The starting design is a 112-residue nanobody that sits against a mostly helical surface of a response regulator from Saccharibacillus, using all three CDR loops and part of its framework. All structures and outcomes described here are computed predictions, unverified by experiment.

Target sequence: MKKTMWEILYREDDYYNLLAMRYAFEKKLPHLKLLESVTVEEGIEIARRQRPCLVLTDLKFAGMDGYQGLQELRRLPLTRDIPVWALSAYLPDKSMWLRERAGFDECFAKPIEMKVFLKQLGSFIGGLSALREDARAPRQSEKW

Starting design: EVQLVESGGGLVQAGGSLRLSCVASGITDDTDIQAWYRQPPGNERDWVATIIDDDTFYADSVKGRFTVSRDNAKNTLYLQMNSLEPEDTATYYCWDLERLIWGQGTLVTVSS

Folding the sequences together gives this model.
């Protein structure tokens, strides 16, 4: 399948958090596609099939938790390079550990400060979009 | 269909100022999330500044020298660039995150 849309997977089992993120995407980011899962196991399967450009995950789940989910994504060739951002109620005290030792690419405290999150997401998508444009556009005569 | 058109680039001496504009055509009035990027010759596009509603965010290299603002009545995003340095030489692009579109770019050249 040729992917022309930026897809972001959100792994969250709290109904109100799911609704809040849906609303933010529908109102502020209507051209990004939000993929949702309520379990980590379901999220891993969606990530294998859809290969989203980013995974957002809560850390606490009844079955496989968000730490185990990260390790499973890193184990699988198709998903090992997908960036994974953690959402945690215990930040900021754990942020360095989550990135440096657990291996998350970013982390955010819950409840999410939506403007800060949107700025970070915008920078991430902008960076990917800029690389895609550079790969399509640059010719030697256009350097300068 | 929305298009973004940058203007205001040109040649300026170090220490000088320029104001860039990005006009959105064919558009809704309420664009919430926009940014400026720049591409130095032979390099990747680098983030410069972002505006979300009324809040602004800046790359460390431009803080205190550049100001992003928006005029929703004119569907225009601005970048005021002061105290320009040769390292600011780049093609400047506007980026609309909400619509995932880039402008065509405007060249800024800062001579020493």
């Amino acid at each position: 399948m040729k992917k022309t849309m930026w897809e972001i997977l959100y792994r969250e089992d709290d109904y109100y958090n799911l609704l809040a993120m849906r609303y933010a995407f529908e109102k502020k980011l209507p051209h990004l596609k939000l993929l949702e899962s309520v379990t980590v196991e379901e999220g891993i399967e969606i990530a294998r099939r859809q290969r989203p450009c980013l995974v957002l995950t809560d850390l606490k789940f009844a079955g496989m938790d968000g730490y185990q989910g990260l390790q499973e994504l890193r184990r699988l060739p198709l998903t090992r390079d997908i960036p994974v951002w953690a959402l945690s109620a215990y930040l900021p005290d754990k942020s360095m550990w989550l990135r440096e030792r657990a291996g998350f690419d970013e982390c955010f405290a819950k409840p999410i400060e939506m403007k800060v999150f949107l700025k970070q997401l915008g920078s991430f998508i902008g960076g990917l979009s800029a690389l895609r444009e550079d790969a399509r556009a640059p010719r030697q005569s256009e350097k300068w | 269909e929305v298009q973004l058109v940058e203007s205001g680039g040109g040649l300026v001496q170090a220490g000088g100022s320029l104001r860039l504009s990005c006009v959105a055509s064919g558009i809704t009035d309420d664009t919430d999330i926009q940014a400026w990027y720049r591409q130095p010759p032979g390099n990747e596009r680098d983030w410069v500044a972002t505006i979300i509603d009324d809040d602004t965010f800046y790359a460390d290299s431009v803080k205190g020298r550049f100001t992003v603002s928006r005029d929703n009545a004119k569907n225009t995003l601005y970048l005021q660039m002061n105290s320009l340095e040769p390292e600011d030489t780049a093609t400047y692009y506007c980026w609309d995150l909400e619509r995932l579109i880039w402008g065509q770019g405007t060249l800024v050249t800062v001579s020493s």

Numbering runs sequentially along each chain and follows no antibody scheme. In the binder's CDR3, L97 rests on target L29, G122 and I125, L100 on target W6, H31 and L32, and W95 on target G126 and S129. CDR1 and CDR2 face a lysine-rich region, where binder D32, D53 and D55 form salt bridges with target K28, K115 or both. In the framework, W47 meets target K119, while Y37, Q39, R45 and W102 follow the target's helical stretch from G126 to D134. Each round makes swaps in the reference, meaning the best binder so far, and is judged against it.

Round 1 makes the swaps E98->I + L100->G, and the predicted effect on binding is strongly unfavorable. In the reference, E98 lies against target P30 and its backbone hydrogen-bonds to target H31, beside the patch that L100 covers. The variant cannot be placed reliably. Glycine leaves no side chain to cover that patch, a plausible cause, although the isoleucine may contribute.

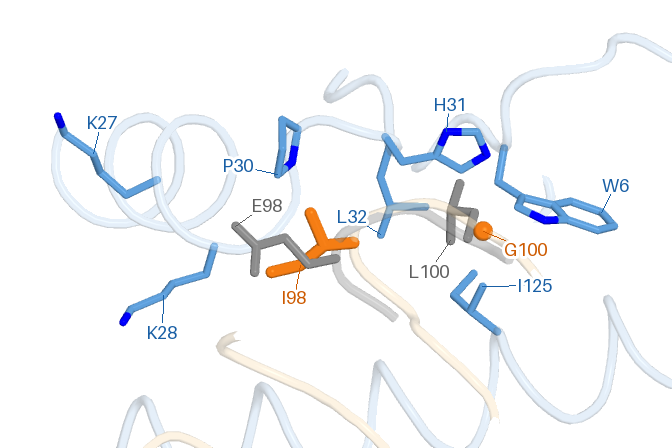
E98->I + L100->G near target W6, P30, H31 and L32, with old side chains in gray, new ones in orange and target residues in blue. These views use one predicted model apiece and draw its polar contacts as dashes; some don't hold up in repeat predictions, and the text doesn't count them.

Round 2 tries D32->S + L100->K, with an expected effect on affinity that is severely detrimental. No dependable pose emerges, so any explanation rests on what is removed. Serine lacks the charge that pairs binder D32 with target K28, and lysine brings a charge to the position where leucine covers the nonpolar side chains of target W6 and L32.

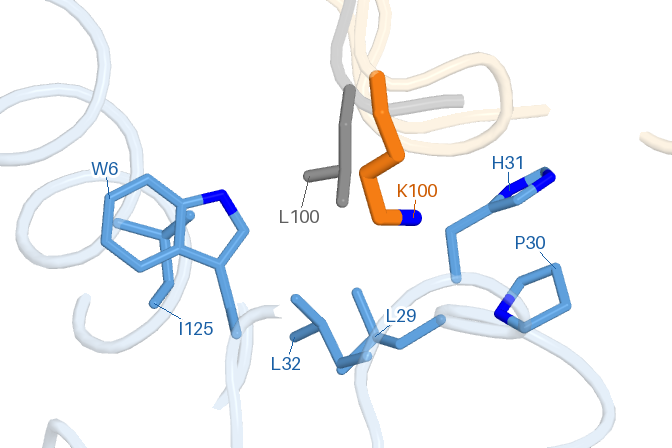
L100->K, overlaid on the earlier design's pose, with target W6, H31, L32 and I125.

Should the binder carry L97->I + R99->K, as in round 3, its predicted affinity falls sharply. Both swaps look conservative, yet the binder's placement becomes uncertain. Isoleucine branches closer to the backbone than leucine and may fit less well among target L29, G122 and I125. Lysine keeps the charge of R99 but lacks its flat guanidinium group, which may matter against target H31.

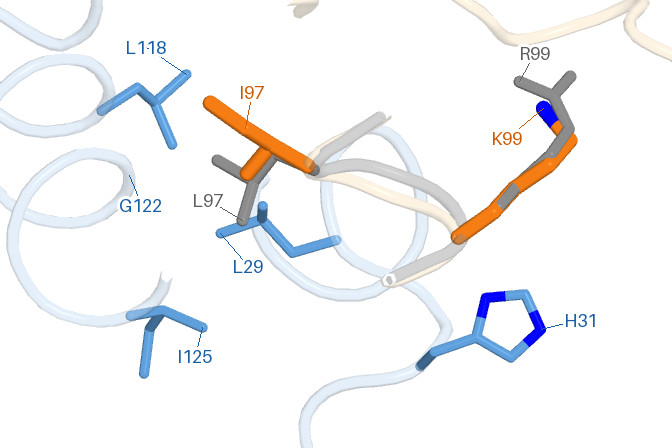
L97->I + R99->K, overlaid on the earlier design's pose, with target L29, H31, G122 and I125.

In round 4, modelled binding after W95->F + R99->N moves downward from the reference. W95 lies over target G126 and S129, whose small size lets a broad ring approach the helix, and R99 reaches target H31. Both replacements are smaller and might cover less surface, but there is no trustworthy structure in which to check this.

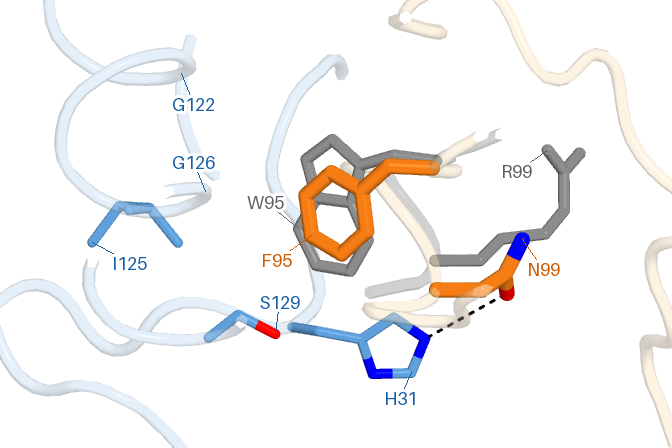
W95->F + R99->N with target H31, G126 and S129.

In silico, round 5's I52->L + L100->Y should lower affinity greatly. Binder I52 touches target L118 and K119, and leucine moves the branch point at that site. Tyrosine puts a larger ring with a polar tip where L100 meets target W6, H31 and L32. Either could disturb the fit, and the new contacts are unresolved.

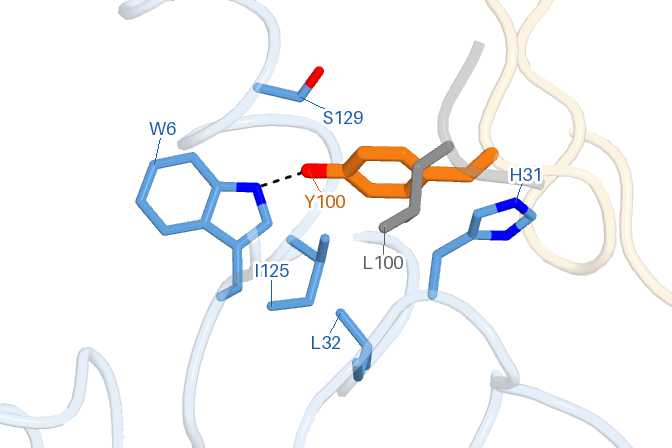
L100->Y beside target W6, H31, L32 and I125.

Round 6's mutant, L97->W + E98->D, is predicted to be strongly affinity-reducing. Tryptophan may be too bulky for the space leucine occupies between target L29 and I125, while aspartate shortens the residue that lies on target P30. With two swaps and no settled pose, neither can be singled out.

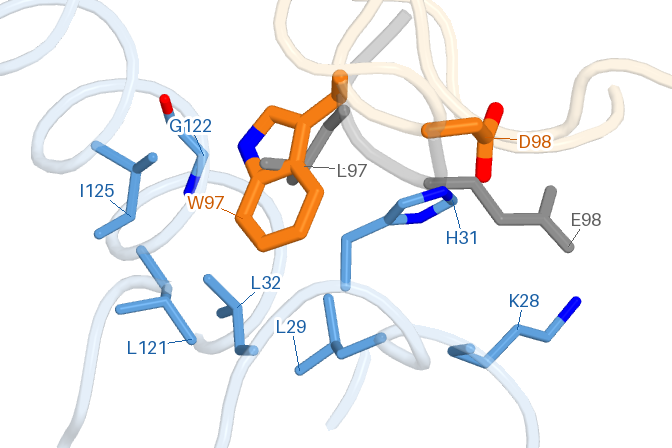
L97->W + E98->D among target L29, H31, L32, L121 and I125.

Round 7 brings D32->G + F57->V, computed to be very unfavorable for binding. Glycine removes a salt bridge to target K28 and may loosen CDR1. Valine replaces the ring that binder F57 lays against target K119, a residue whose long hydrocarbon stem can serve as a packing surface. Where this variant would sit is unclear, and the starting design remains the reference.

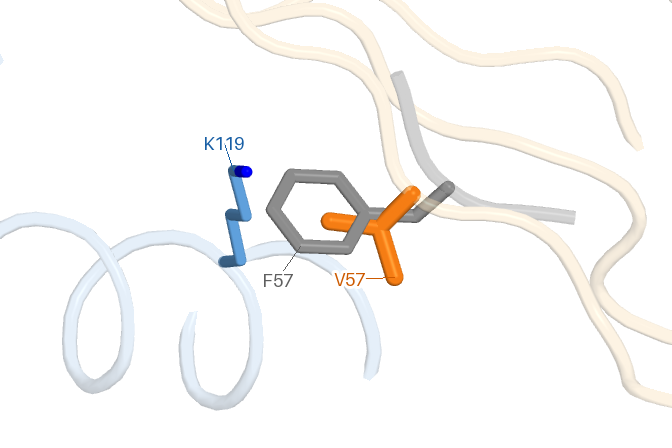
F57->V next to target K119.

Round 8 tests I52->V alone, and the expected effect on affinity is beneficial. Valine keeps the contacts with target L118 and K119 and adds K115. Elsewhere, binder F57 gains target V116, while binder E98 loses its backbone hydrogen bond to target H31. Removing one carbon may let CDR2 settle more closely against the helix. V52 is carried forward in the new reference.

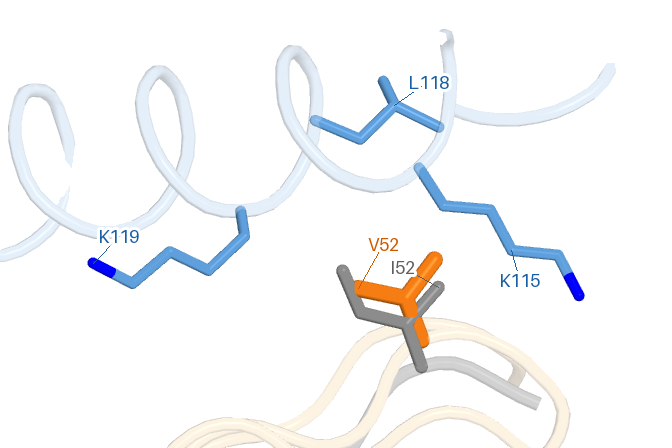
I52->V with target K115, L118 and K119.

If the binder instead carries V52->W, as in round 9, its affinity is predicted to drop steeply. The compact valine fits among target K115, L118 and K119, whereas the tryptophan variant has no well-defined position on the target. Together with the previous single swap, this suggests that room at position 52 is limited. Valine stays.

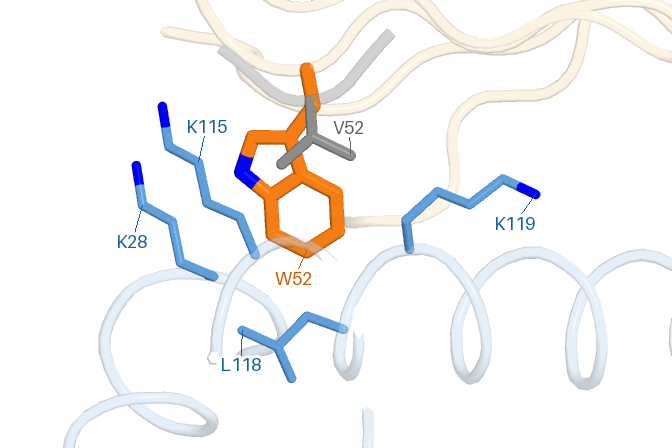
V52->W with target K28, K115, L118 and K119.

Per the model, binding after round 10's I33->L + D55->R moves far below the reference. Binder I33 rests on target L118, and D55 pairs with target K115. Arginine reverses the charge facing that lysine, so repulsion is a reasonable guess. The reshaped side chain at 33 could also be responsible, and the complex is too uncertain to distinguish the two.

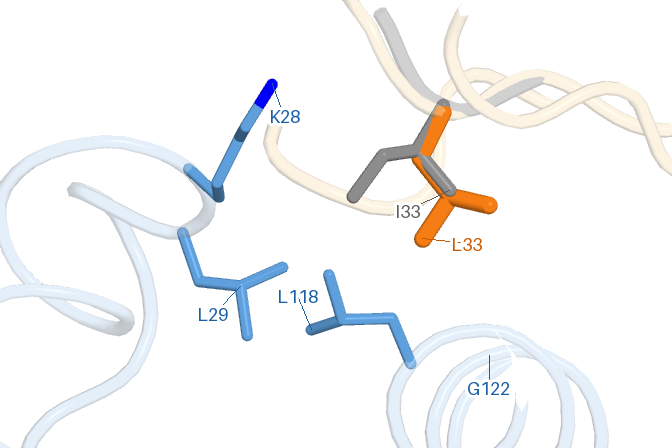
I33->L, overlaid on the earlier design's pose, with target K28, L29, L118 and G122.

By computation, L97->F + E98->G in round 11 should raise affinity. F97 retains target L29, G122 and I125 and also reaches L32 and L121, joining nonpolar residues of the target's loop and helix. Position 98 only grazes the target before and after, and binder V52 loses its contact with target L118. Fuller packing by the ring is the likelier explanation, though glycine's flexibility may help it fit. Both swaps enter the reference.

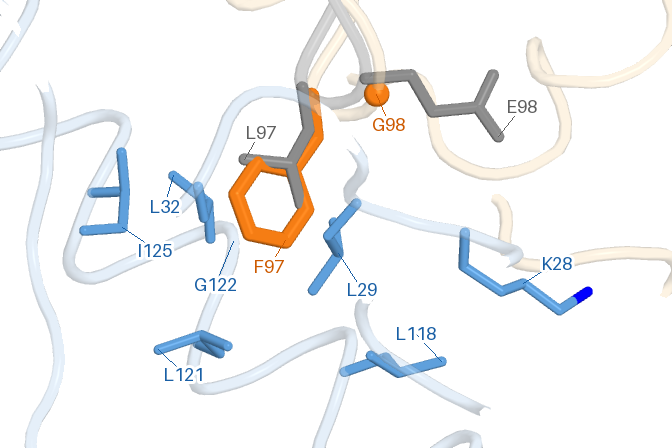
L97->F + E98->G among target K28, L29, L32, L121, G122 and I125.

Round 12's variant, F57->L + G98->S, is classed as affinity-reducing in the prediction. S98 gains hydrogen bonds to the backbone of target K28 and, through its own backbone, to target H31. However, L57 keeps only target K119 and gives up V116, binder V52 comes away from target K115 and K119, and binder Y37 leaves target G126. The lost packing appears to outweigh the new bonds, and neither swap is kept.

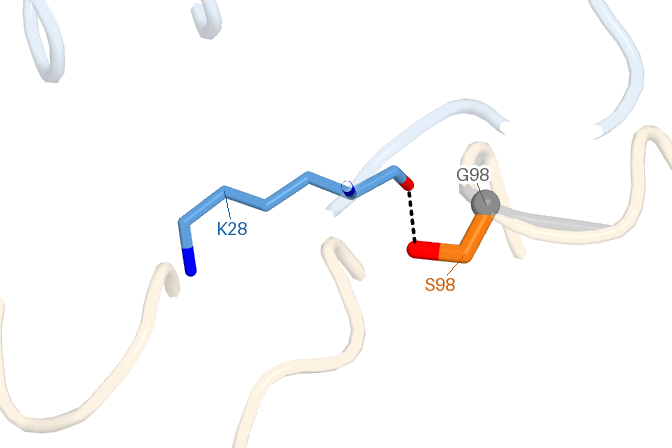
G98->S beside target K28.

Round 13 introduces D32->S + D55->E, and the predicted effect is favorable for binding. The contacts do not explain it. Binder S32 loses the salt bridge to target K28 and finds no stable partner, while E55 still lies along target K115 but no longer forms a salt bridge with it. Exposed ion pairs often contribute little because water competes for them, which could account for tolerance but not for a gain. Both swaps are carried forward.

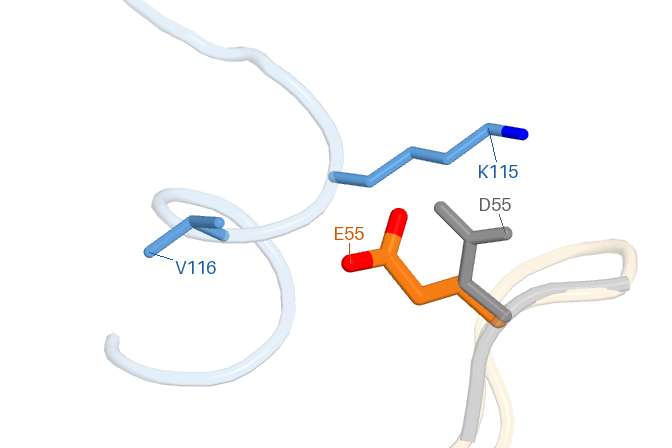
D55->E with target K115 and V116.

For T31->S + E55->D in round 14, no appreciable effect on affinity is expected. D55 restores the salt bridge with target K115, while binder S31 loses the backbone hydrogen bond that T31 makes to target K28, and binder E44 parts from target L131. These changes may cancel or may each be small. The reference keeps T31 and E55.

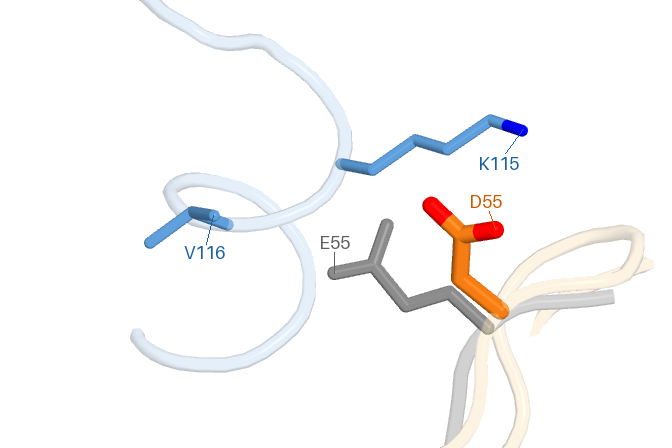
E55->D with target K115 and V116.

Should the binder carry only T31->S, as in round 15, its predicted affinity holds about steady. The hydrogen bond to target K28 disappears again, so it seems to be worth little. By comparison with round 14, aspartate and glutamate at binder position 55 also look roughly interchangeable. The reference is unchanged.

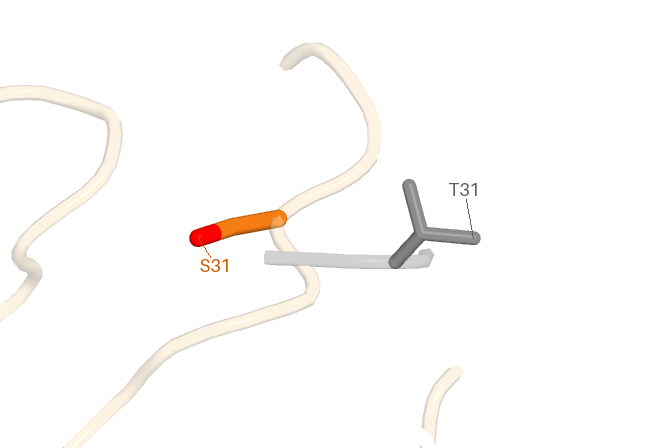
T31->S, with the old binder overlaid on the new pose and no target residue near enough to draw.

In round 16, modelled binding after S32->D + G98->T moves neither clearly up nor down. The restored binder D32 does not recover its salt bridge and, like serine, has no lasting target contact. T98 adds a hydrogen bond to the backbone of target K28, where glycine only brushes the surface. The extra bond comes with no evident net benefit, so S32 and G98 stay.

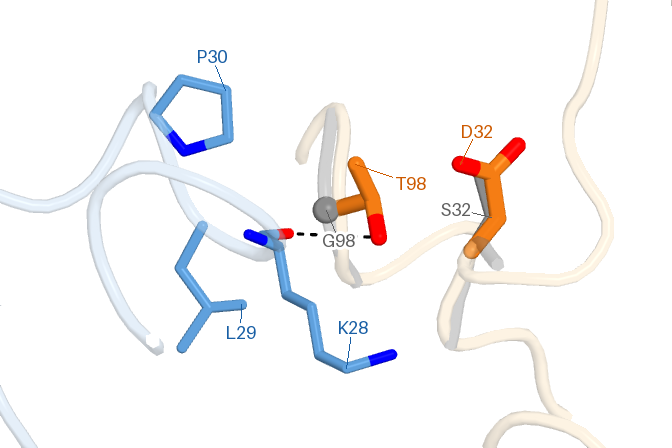
S32->D + G98->T with target K28, L29 and P30.

In silico, round 17's G98->M + L100->F should lower affinity by a large margin. The contacts alone would suggest otherwise: M98 now leans on target K28, and F100 keeps target W6, H31 and L32 while adding I125. The larger side chains may crowd the site or strain CDR3, but the two effects cannot be separated. Neither swap is retained.

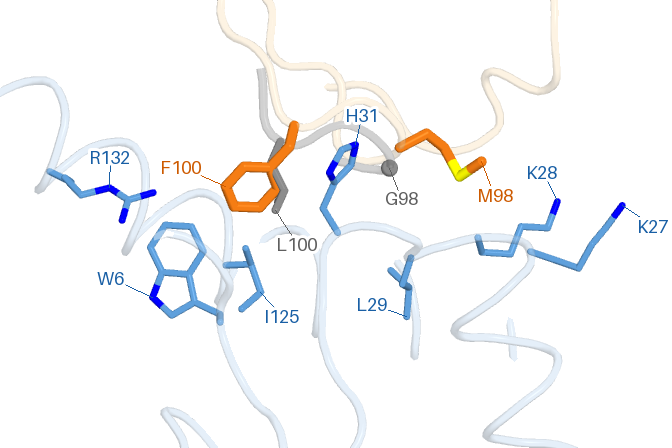
G98->M + L100->F with target W6, K28, H31 and I125.

Round 18's mutant, E55->Y + F57->Y, is computed to be affinity-reducing. Y55 still lies against target K115 but offers it no negative charge. Y57 keeps target K119 and loses V116. Weaker charge complementarity, a ring displaced by its new hydroxyl, or both could account for the decline.

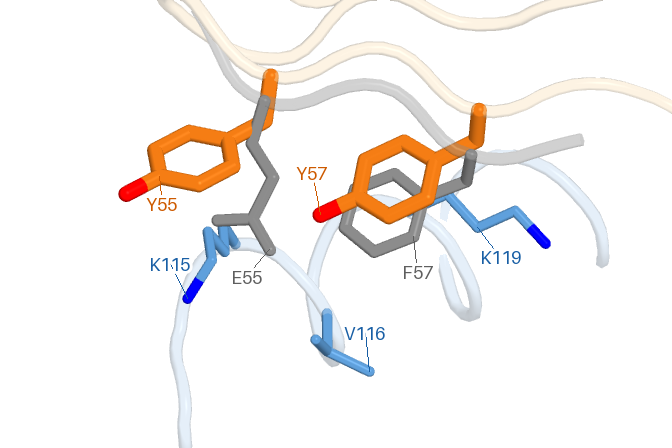
E55->Y + F57->Y with target K115, V116 and K119.

The best design is the one from round 13, which carries D32->S + I52->V + D55->E + L97->F + E98->G. It is predicted to bind far better than the start, with a confidently modelled interface.

Final design: EVQLVESGGGLVQAGGSLRLSCVASGITDDTSIQAWYRQPPGNERDWVATIVDDETFYADSVKGRFTVSRDNAKNTLYLQMNSLEPEDTATYYCWDFGRLIWGQGTLVTVSS

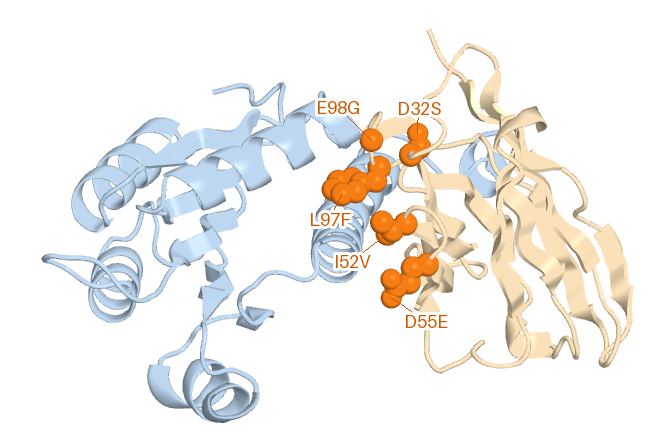
The whole final complex, with the target in pale blue, the binder in pale orange and the side chains that differ from the start as orange spheres.

Against this target, the predictions favor nonpolar side chains of closely matched size. In CDR3, that means phenylalanine at 97, tested together with glycine at 98, to span target L29, L32, L121, G122 and I125, and leucine at 100 over target W6, H31 and L32. Every variant replacing L100 fares much worse, although each also carries a second swap. W95 and R99 are worth keeping on similarly paired evidence.

In CDR2, the predictions favor a small branched residue at 52, where valine is the only gain traced to a single swap, and phenylalanine at 57 against target V116 and K119. Either acid suits position 55 beside target K115, with or without a salt bridge, and binder position 32 needs no charge in the final design. Binder D53, T50 and the framework contacts, including Y37, Q39, R45, W47 and W102, also form part of the modelled interface but are untested.

The predictions argue against tryptophan at 52 and, less directly, against isoleucine or tryptophan at 97, arginine or tyrosine at 55, replacing F57, and enlarging 98 and 100 together. They give no support to adding hydrogen bonds at 98 at the expense of packing elsewhere.